# A minibinder on the strands and loops of a Streptomyces tail terminator

The surface that this 86-residue minibinder covered on the Streptomyces tail terminator consisted mainly of strands and their adjoining loops, with a helix at one edge. It mixed hydrophobic side chains with glycines, threonines and charged residues, and the binder laid its first and second helices across it.

Target sequence: MWPDIELAVMKGMRTHLAGVRVTDEVPPKVETLVPVVVVQVAGGADSHTSDTATIDVEAFAADRAAMWQLAERARQAVHALAASVAGEVVIDTVDTLQRPVPIPYGNPAVRRAIATYTLTTRASTRA

Starting binder sequence: GEEELRERKEAWAGQVRERATAAFKRMRRRAREEGDEEALARVQRLRVKFARWLQRLVDALQGGDLEPMRLTPEESVRRALALLQQ

Predicted structure:
Amino acid sequence: MWPDIELAVMKGMRTHLAGVRVTDEVPPKVETLVPVVVVQVAGGADSHTSDTATIDVEAFAADRAAMWQLAERARQAVHALAASVAGEVVIDTVDTLQRPVPIPYGNPAVRRAIATYTLTTRASTRA
Amino acid sequence: GEEELRERKEAWAGQVRERATAAFKRMRRRAREEGDEEALARVQRLRVKFARWLQRLVDALQGGDLEPMRLTPEESVRRALALLQQ
């Protein structure tokens, strides 16, 4: 359930990131919308039998200091999802696979950091 | 200066990551089209290995070791993927 894992993570992160726009793609004119966190599933979520997922989390901010602060807030928000249920997904564990790294976006009006996390997940069943 | 070097390191690492991400997307798309669950698993394992390798590379650059940047981002990705698939 590929879209379900991405959506579940977005919803969970929103509850921990007050005042931050959380999206699944970089919005147009992102420099006018910062702070923005973009969440994308990067692997492991394609199979009904998969119990792992790899996600990329991008933090966009107006300057380098705000970028680092947002990236750390986002990392904490992802880790807060451990041992939680988001929609139809149970998130058991979260590990930081790659710490936030500044990676230029091409638009000098914004600063971007990208991190990668590994989640272990299960489908939430009602039966 | 120091800020210019930092910016070059970050731009170089960003290009490495961007090129690898594109390669992983192509590999995953092909595996899906073929219905090959083992290939999807292999791409996932490769993605994890690459992320760890990139983190070590970024740490080395931040510590002042510029040797990784002797290769272009494209050359670096190609070499890393070849080695990590062995």

Every structure here was predicted and every binding outcome inferred from those predictions, with nothing measured. Each variant was made from the best design so far and compared with it, and a mutation was carried forward only where stated.

## Along helix 2

The first variant changed binder glutamine 44 to histidine. The glutamine lay against target Gly43 and Gly44, hydrogen bonding to the Gly44 backbone and to Thr54. Computed binding was about the same. The histidine hydrogen bonded to target Thr52 instead, apparently an even trade.

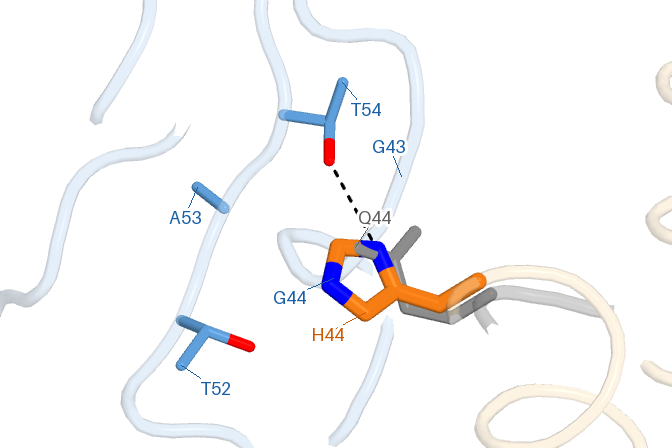
Binder glutamine 44 (gray) to histidine (orange), with target Gly43, Gly44, Thr52, Ala53 and Thr54 in blue. The close-ups each come from a single predicted structure, whose polar contacts are dashed; only those that persist from model to model count as bonds in the text.

Binder Gln55 rested on target Arg99 and hydrogen bonded to its backbone. Mutating glutamine 55 to glutamate was predicted to weaken binding greatly. No reliable pose emerged, but glutamate lacks the amide's hydrogen bond donor, which the backbone contact may have required.

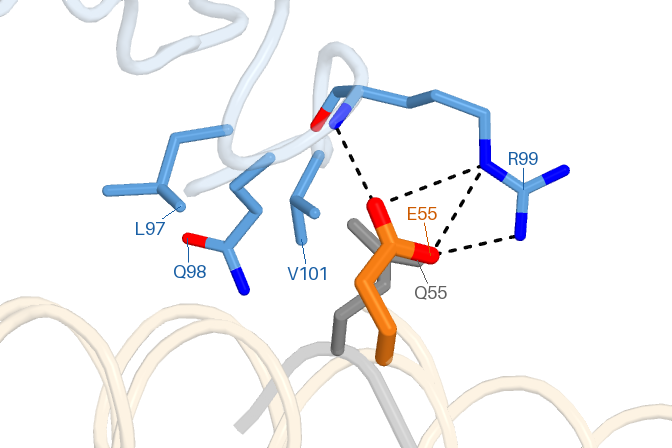
Glutamine 55 to glutamate, with target Leu97, Gln98, Arg99 and Val101.

Valine 58 to serine altered a binder side chain that sat against target Val101. This variant ranked worse. Serine only grazed Val101, and binder Gln44 lost its packing on target Gly43. A small polar group probably covered the hydrophobic valine less well.

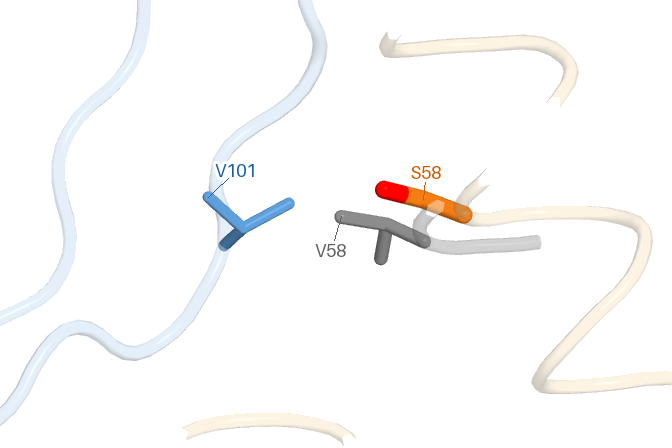
Valine 58 to serine, beside target Val101.

Binder Leu40 had no consistent contact with the target. With leucine 40 to phenylalanine, computed binding fell sharply, and the binder could not be placed with confidence. The contacts did not explain this result.

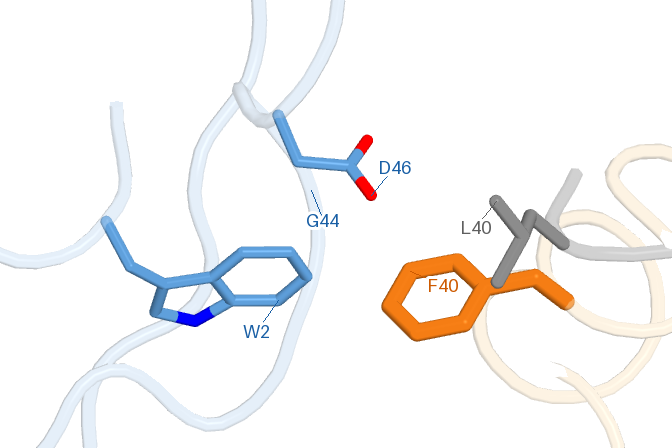
Leucine 40 to phenylalanine, with target Trp2, Gly44 and Asp46.

## The target loop from Arg99 to Pro104

In helix 1, glycine 14 to leucine added a side chain where the binder just brushed target Ile103. The variant was expected to be a far weaker binder. Its pose was uncertain; possibly the helix ran too close to the loop to accommodate leucine.

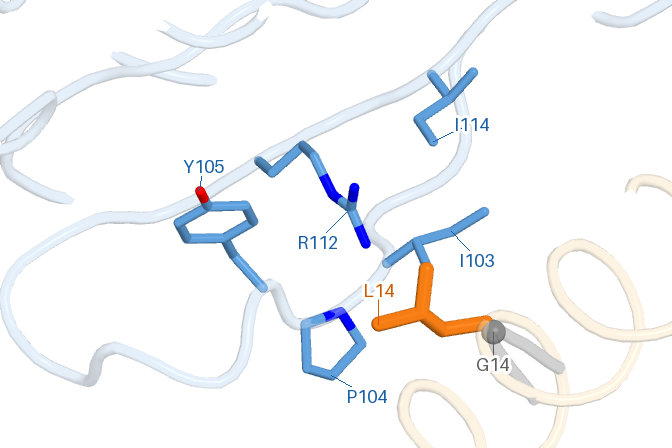
Glycine 14 to leucine, laid onto the earlier design's pose, with target Ile103, Pro104, Tyr105, Arg112 and Ile114.

Glutamine 55 to histidine again replaced the binder residue that met the target at Arg99 and its backbone. It ranked far worse and gave no dependable pose. Histidine can donate a hydrogen bond, so glutamine's reach and geometry probably mattered as well.

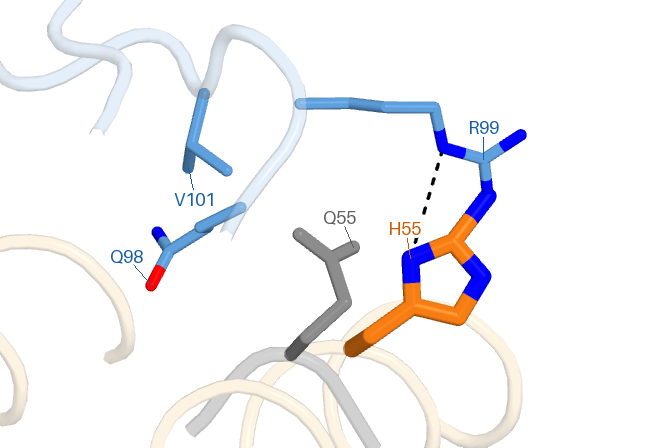
Glutamine 55 to histidine, with target Gln98, Arg99 and Val101.

One helical turn along, binder Asp59 formed a salt bridge with target Arg99. Aspartate 59 to phenylalanine sent computed binding steeply down. The complex was not confidently modelled, but a neutral ring could not have replaced the charge pairing, a likely reason for the drop.

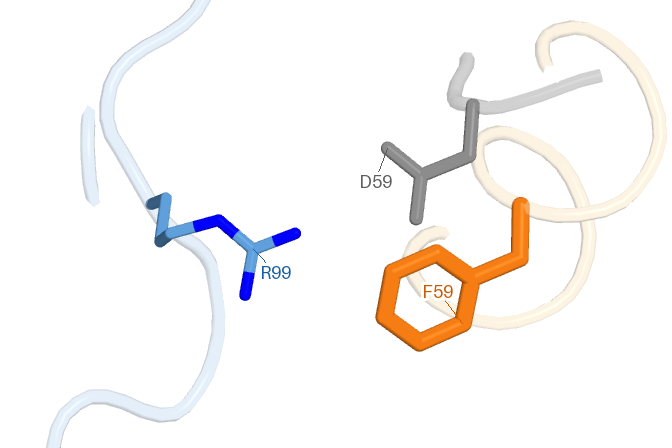
Aspartate 59 to phenylalanine, beside target Arg99.

## Around target Arg64 and Asp56

Binder Glu10 made a salt bridge with target Arg64 and lay against Pro102 and Pro104. Glutamate 10 to isoleucine was predicted to weaken binding severely. The binder's placement became unreliable, plausibly because the arginine had lost its acidic partner.

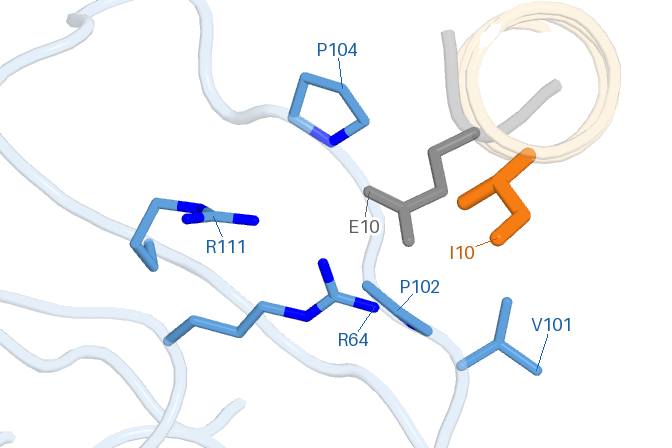
Glutamate 10 to isoleucine, with target Arg64, Pro102 and Pro104.

Arginine 47 to proline changed a helix 2 residue that formed a salt bridge with target Asp56. The variant ranked far worse, with no trustworthy pose. Proline removes the charge and also tends to disrupt helices, and either effect could have contributed.

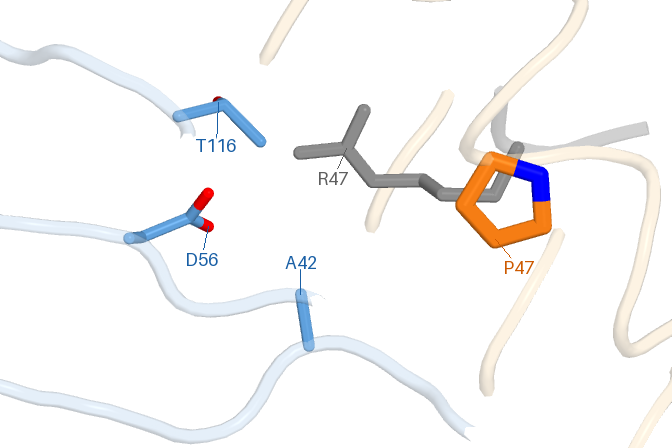
Arginine 47 to proline, with target Ala42, Asp56 and Thr116.

Glutamate 10 to valine revisited the binder's contact with target Arg64, Pro102 and Pro104. Computed binding dropped a long way, and the pose was again unresolved. Valine and isoleucine are both uncharged and branch near the backbone, so poorer helix formation may have compounded the missing salt bridge.

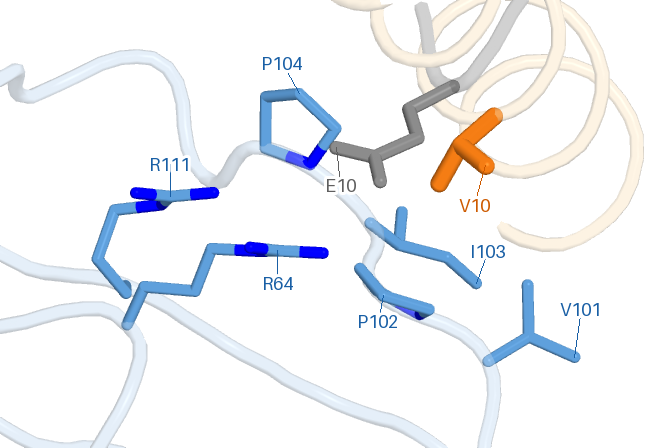
Glutamate 10 to valine, with target Arg64, Pro102 and Pro104.

Binder Arg17 lay over target Ile103 and Ile114, with a salt bridge to Asp56 and a hydrogen bond to Thr116. Arginine 17 to tyrosine was predicted to strengthen binding greatly and was carried forward. Tyrosine kept the isoleucine contacts and hydrogen bonded to Asp56, while binder Ala51 gained packing on target Thr116. The ring probably suited this hydrophobic patch better than a flexible, charged chain.

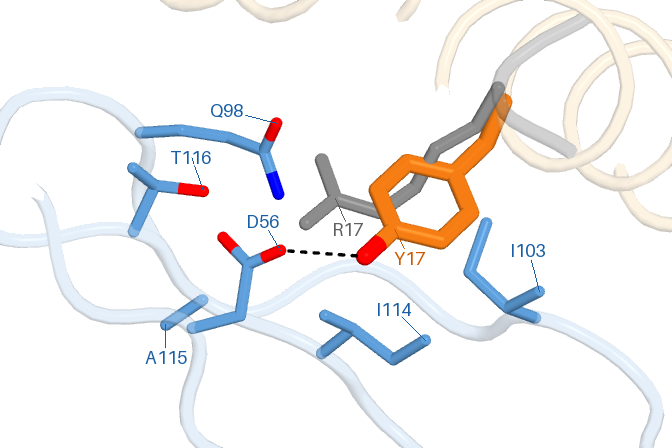
Arginine 17 to tyrosine, with target Asp56, Ile103, Ile114 and Thr116.

## The Gly43 strand and the edges of the site

With Tyr17 in the binder, glutamine 44 to histidine was tried again. The glutamine still touched target Gly43 and Gly44 and hydrogen bonded to the Gly44 backbone and Thr54. This time the variant ranked better, becoming the best design so far. Histidine spread across target Gly43, Gly44, Thr52 and Ala53 and kept the Thr54 hydrogen bond. Its flat ring likely fitted the shallow surface left by the glycines, although the earlier neutral result suggested that this fit depended on the rest of the interface.

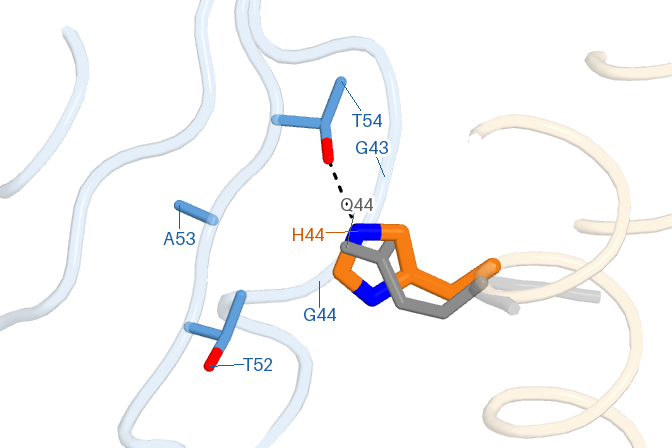
Glutamine 44 to histidine, with target Gly43, Gly44, Thr52, Ala53 and Thr54.

Arginine 6 to aspartate reversed the charge of a binder residue that leaned on the similarly charged target Arg64. Computed binding went down. Aspartate made no lasting target contact, so it was probably too short to exploit the opposite charge or replace the arginine's packing.

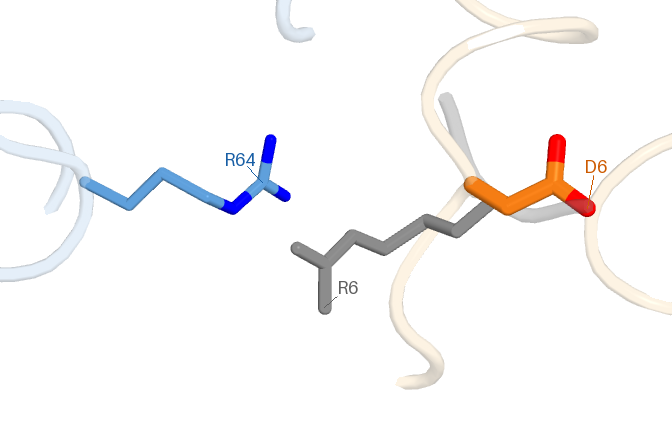
Arginine 6 to aspartate, beside target Arg64.

Binder Ala11 made only glancing contact with target Pro104. Alanine 11 to arginine left the ranking essentially unchanged. Arginine touched the proline just as lightly, suggesting that its extra length went unused.

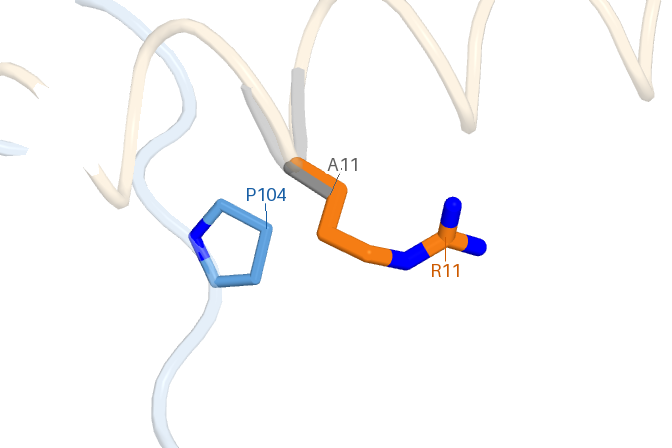
Alanine 11 to arginine, beside target Pro104.

Binder Arg47 now rested on target Ala42 as well as pairing with Asp56. The variant with arginine 47 to methionine was expected to be a much weaker binder. Methionine retained the Ala42 contact but not the salt bridge, while binder Arg28 and His44 lost packing on target Ala42 and Ala53, respectively. Since methionine is comfortable in helices, this pointed to the charge pair, which proline had also removed.

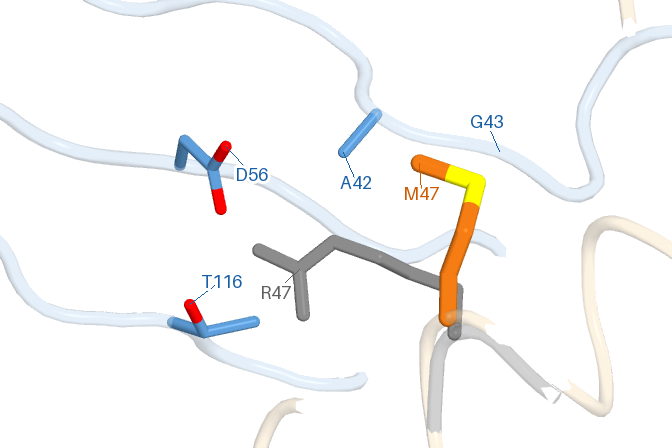
Arginine 47 to methionine, with target Ala42, Gly43, Asp56 and Thr116.

## The target surface from Leu97 to Ile103

Leucine 54 to phenylalanine enlarged a binder side chain that by then only skimmed target Gln98. Computed binding went up, and the mutation was kept. The ring reached target Gln98, Val101 and Ile103, although binder Glu10 lost its packing on target Pro104. Phenylalanine probably filled a largely hydrophobic space that leucine had left open.

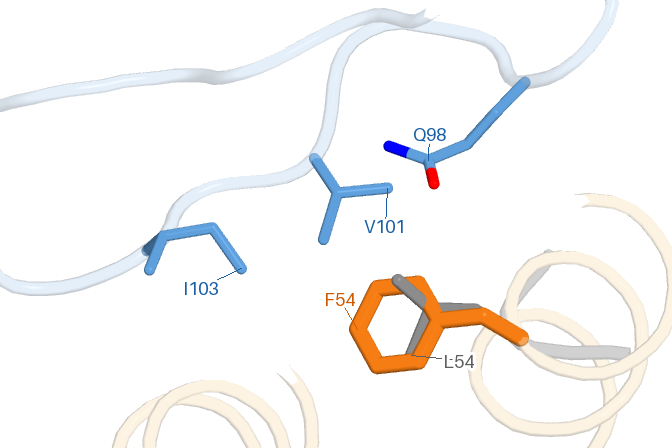
Leucine 54 to phenylalanine, with target Gln98, Val101 and Ile103.

Tyrosine 17 to arginine restored the binder's starting residue where the ring lay on target Ile103 and Ile114. The variant ranked worse. Arginine paired with target Asp56, hydrogen bonded to Gln98 and Thr116 and still touched Ile114, but no longer covered Ile103. Binder Glu18 also lost a salt bridge with target Arg112. Aromatic packing seemed to be worth more here than the added polar contacts.

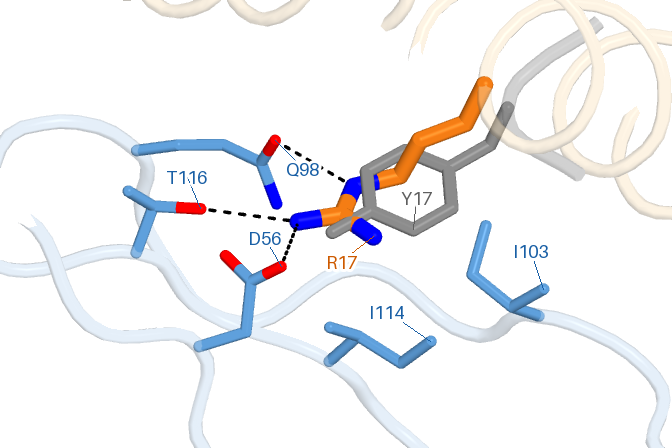
Tyrosine 17 to arginine, with target Asp56, Gln98, Ile103, Ile114 and Thr116.

Binder Arg52 lay against target Leu97. Arginine 52 to glycine made little difference to computed binding. Glycine scarcely reached the leucine, which binder Val48 and Ala51 may have covered well enough already.

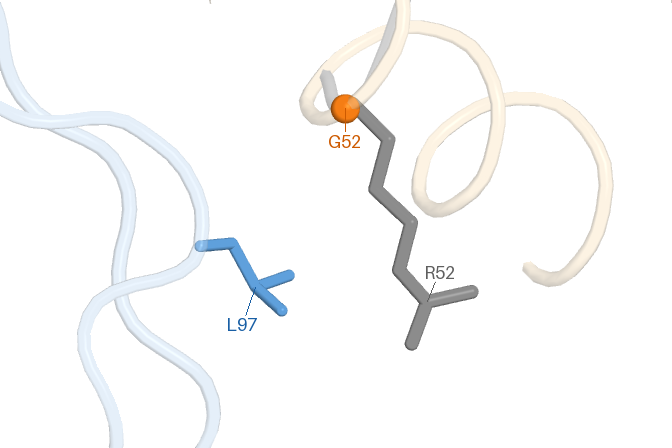
Arginine 52 to glycine, beside target Leu97.

Glutamate 18 to methionine replaced a binder residue that touched target Ile103 and formed a salt bridge with Arg112. The variant ranked about level with the best design so far. Methionine kept only the Ile103 contact, so either the salt bridge contributed little or hydrophobic packing made up for it.

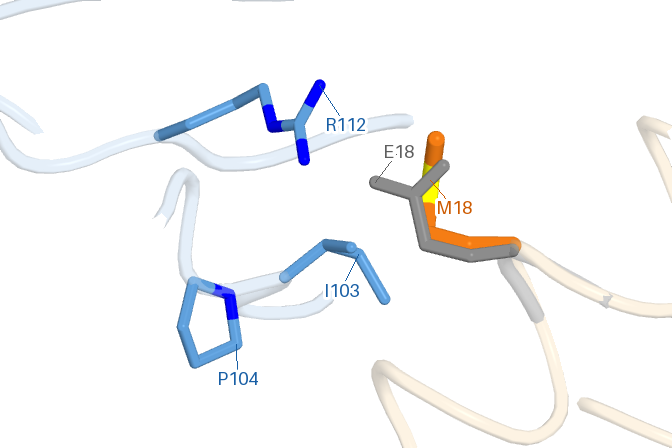
Glutamate 18 to methionine, with target Ile103, Pro104 and Arg112.

## The interface as a whole

The best design overall combined arginine 17 to tyrosine, glutamine 44 to histidine and leucine 54 to phenylalanine. It ranked far better than the start, and its interface was predicted with confidence.

Final binder sequence: GEEELRERKEAWAGQVYERATAAFKRMRRRAREEGDEEALARVHRLRVKFARWFQRLVDALQGGDLEPMRLTPEESVRRALALLQQ

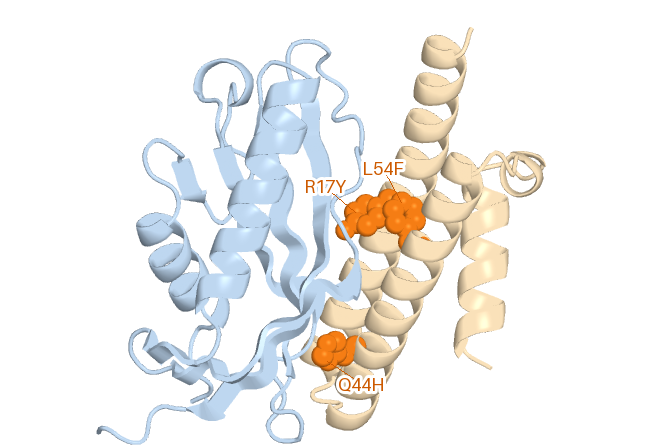
The whole final complex, with the target pale blue, the binder pale orange and the side chains that differ from the start as orange spheres.

The predictions favored rings at particular binder positions: tyrosine at 17 over target Ile103 and Ile114, phenylalanine at 54 against target Gln98, Val101 and Ile103, and, once Tyr17 was present, histidine at 44 over target Gly43 and Gly44. They also favored keeping binder Glu10, Arg47 and Asp59 opposite target Arg64, Asp56 and Arg99, respectively, along with binder Gln55 on the Arg99 backbone and hydrophobic Val58 on target Val101. Binder positions 11, 18 and 52 each tolerated the one substitution tried.

The predictions disfavored replacing Glu10, Arg47 or Asp59 with nonpolar residues, exchanging Gln55 even for a close relative, and putting short polar side chains at binder positions 6 or 58. Added bulk fared badly at positions 14 and 40. Overall, they favored aromatic side chains where a target surface lay within reach, with the charge pairs at positions 10, 47 and 59 and the backbone hydrogen bond at 55 left intact.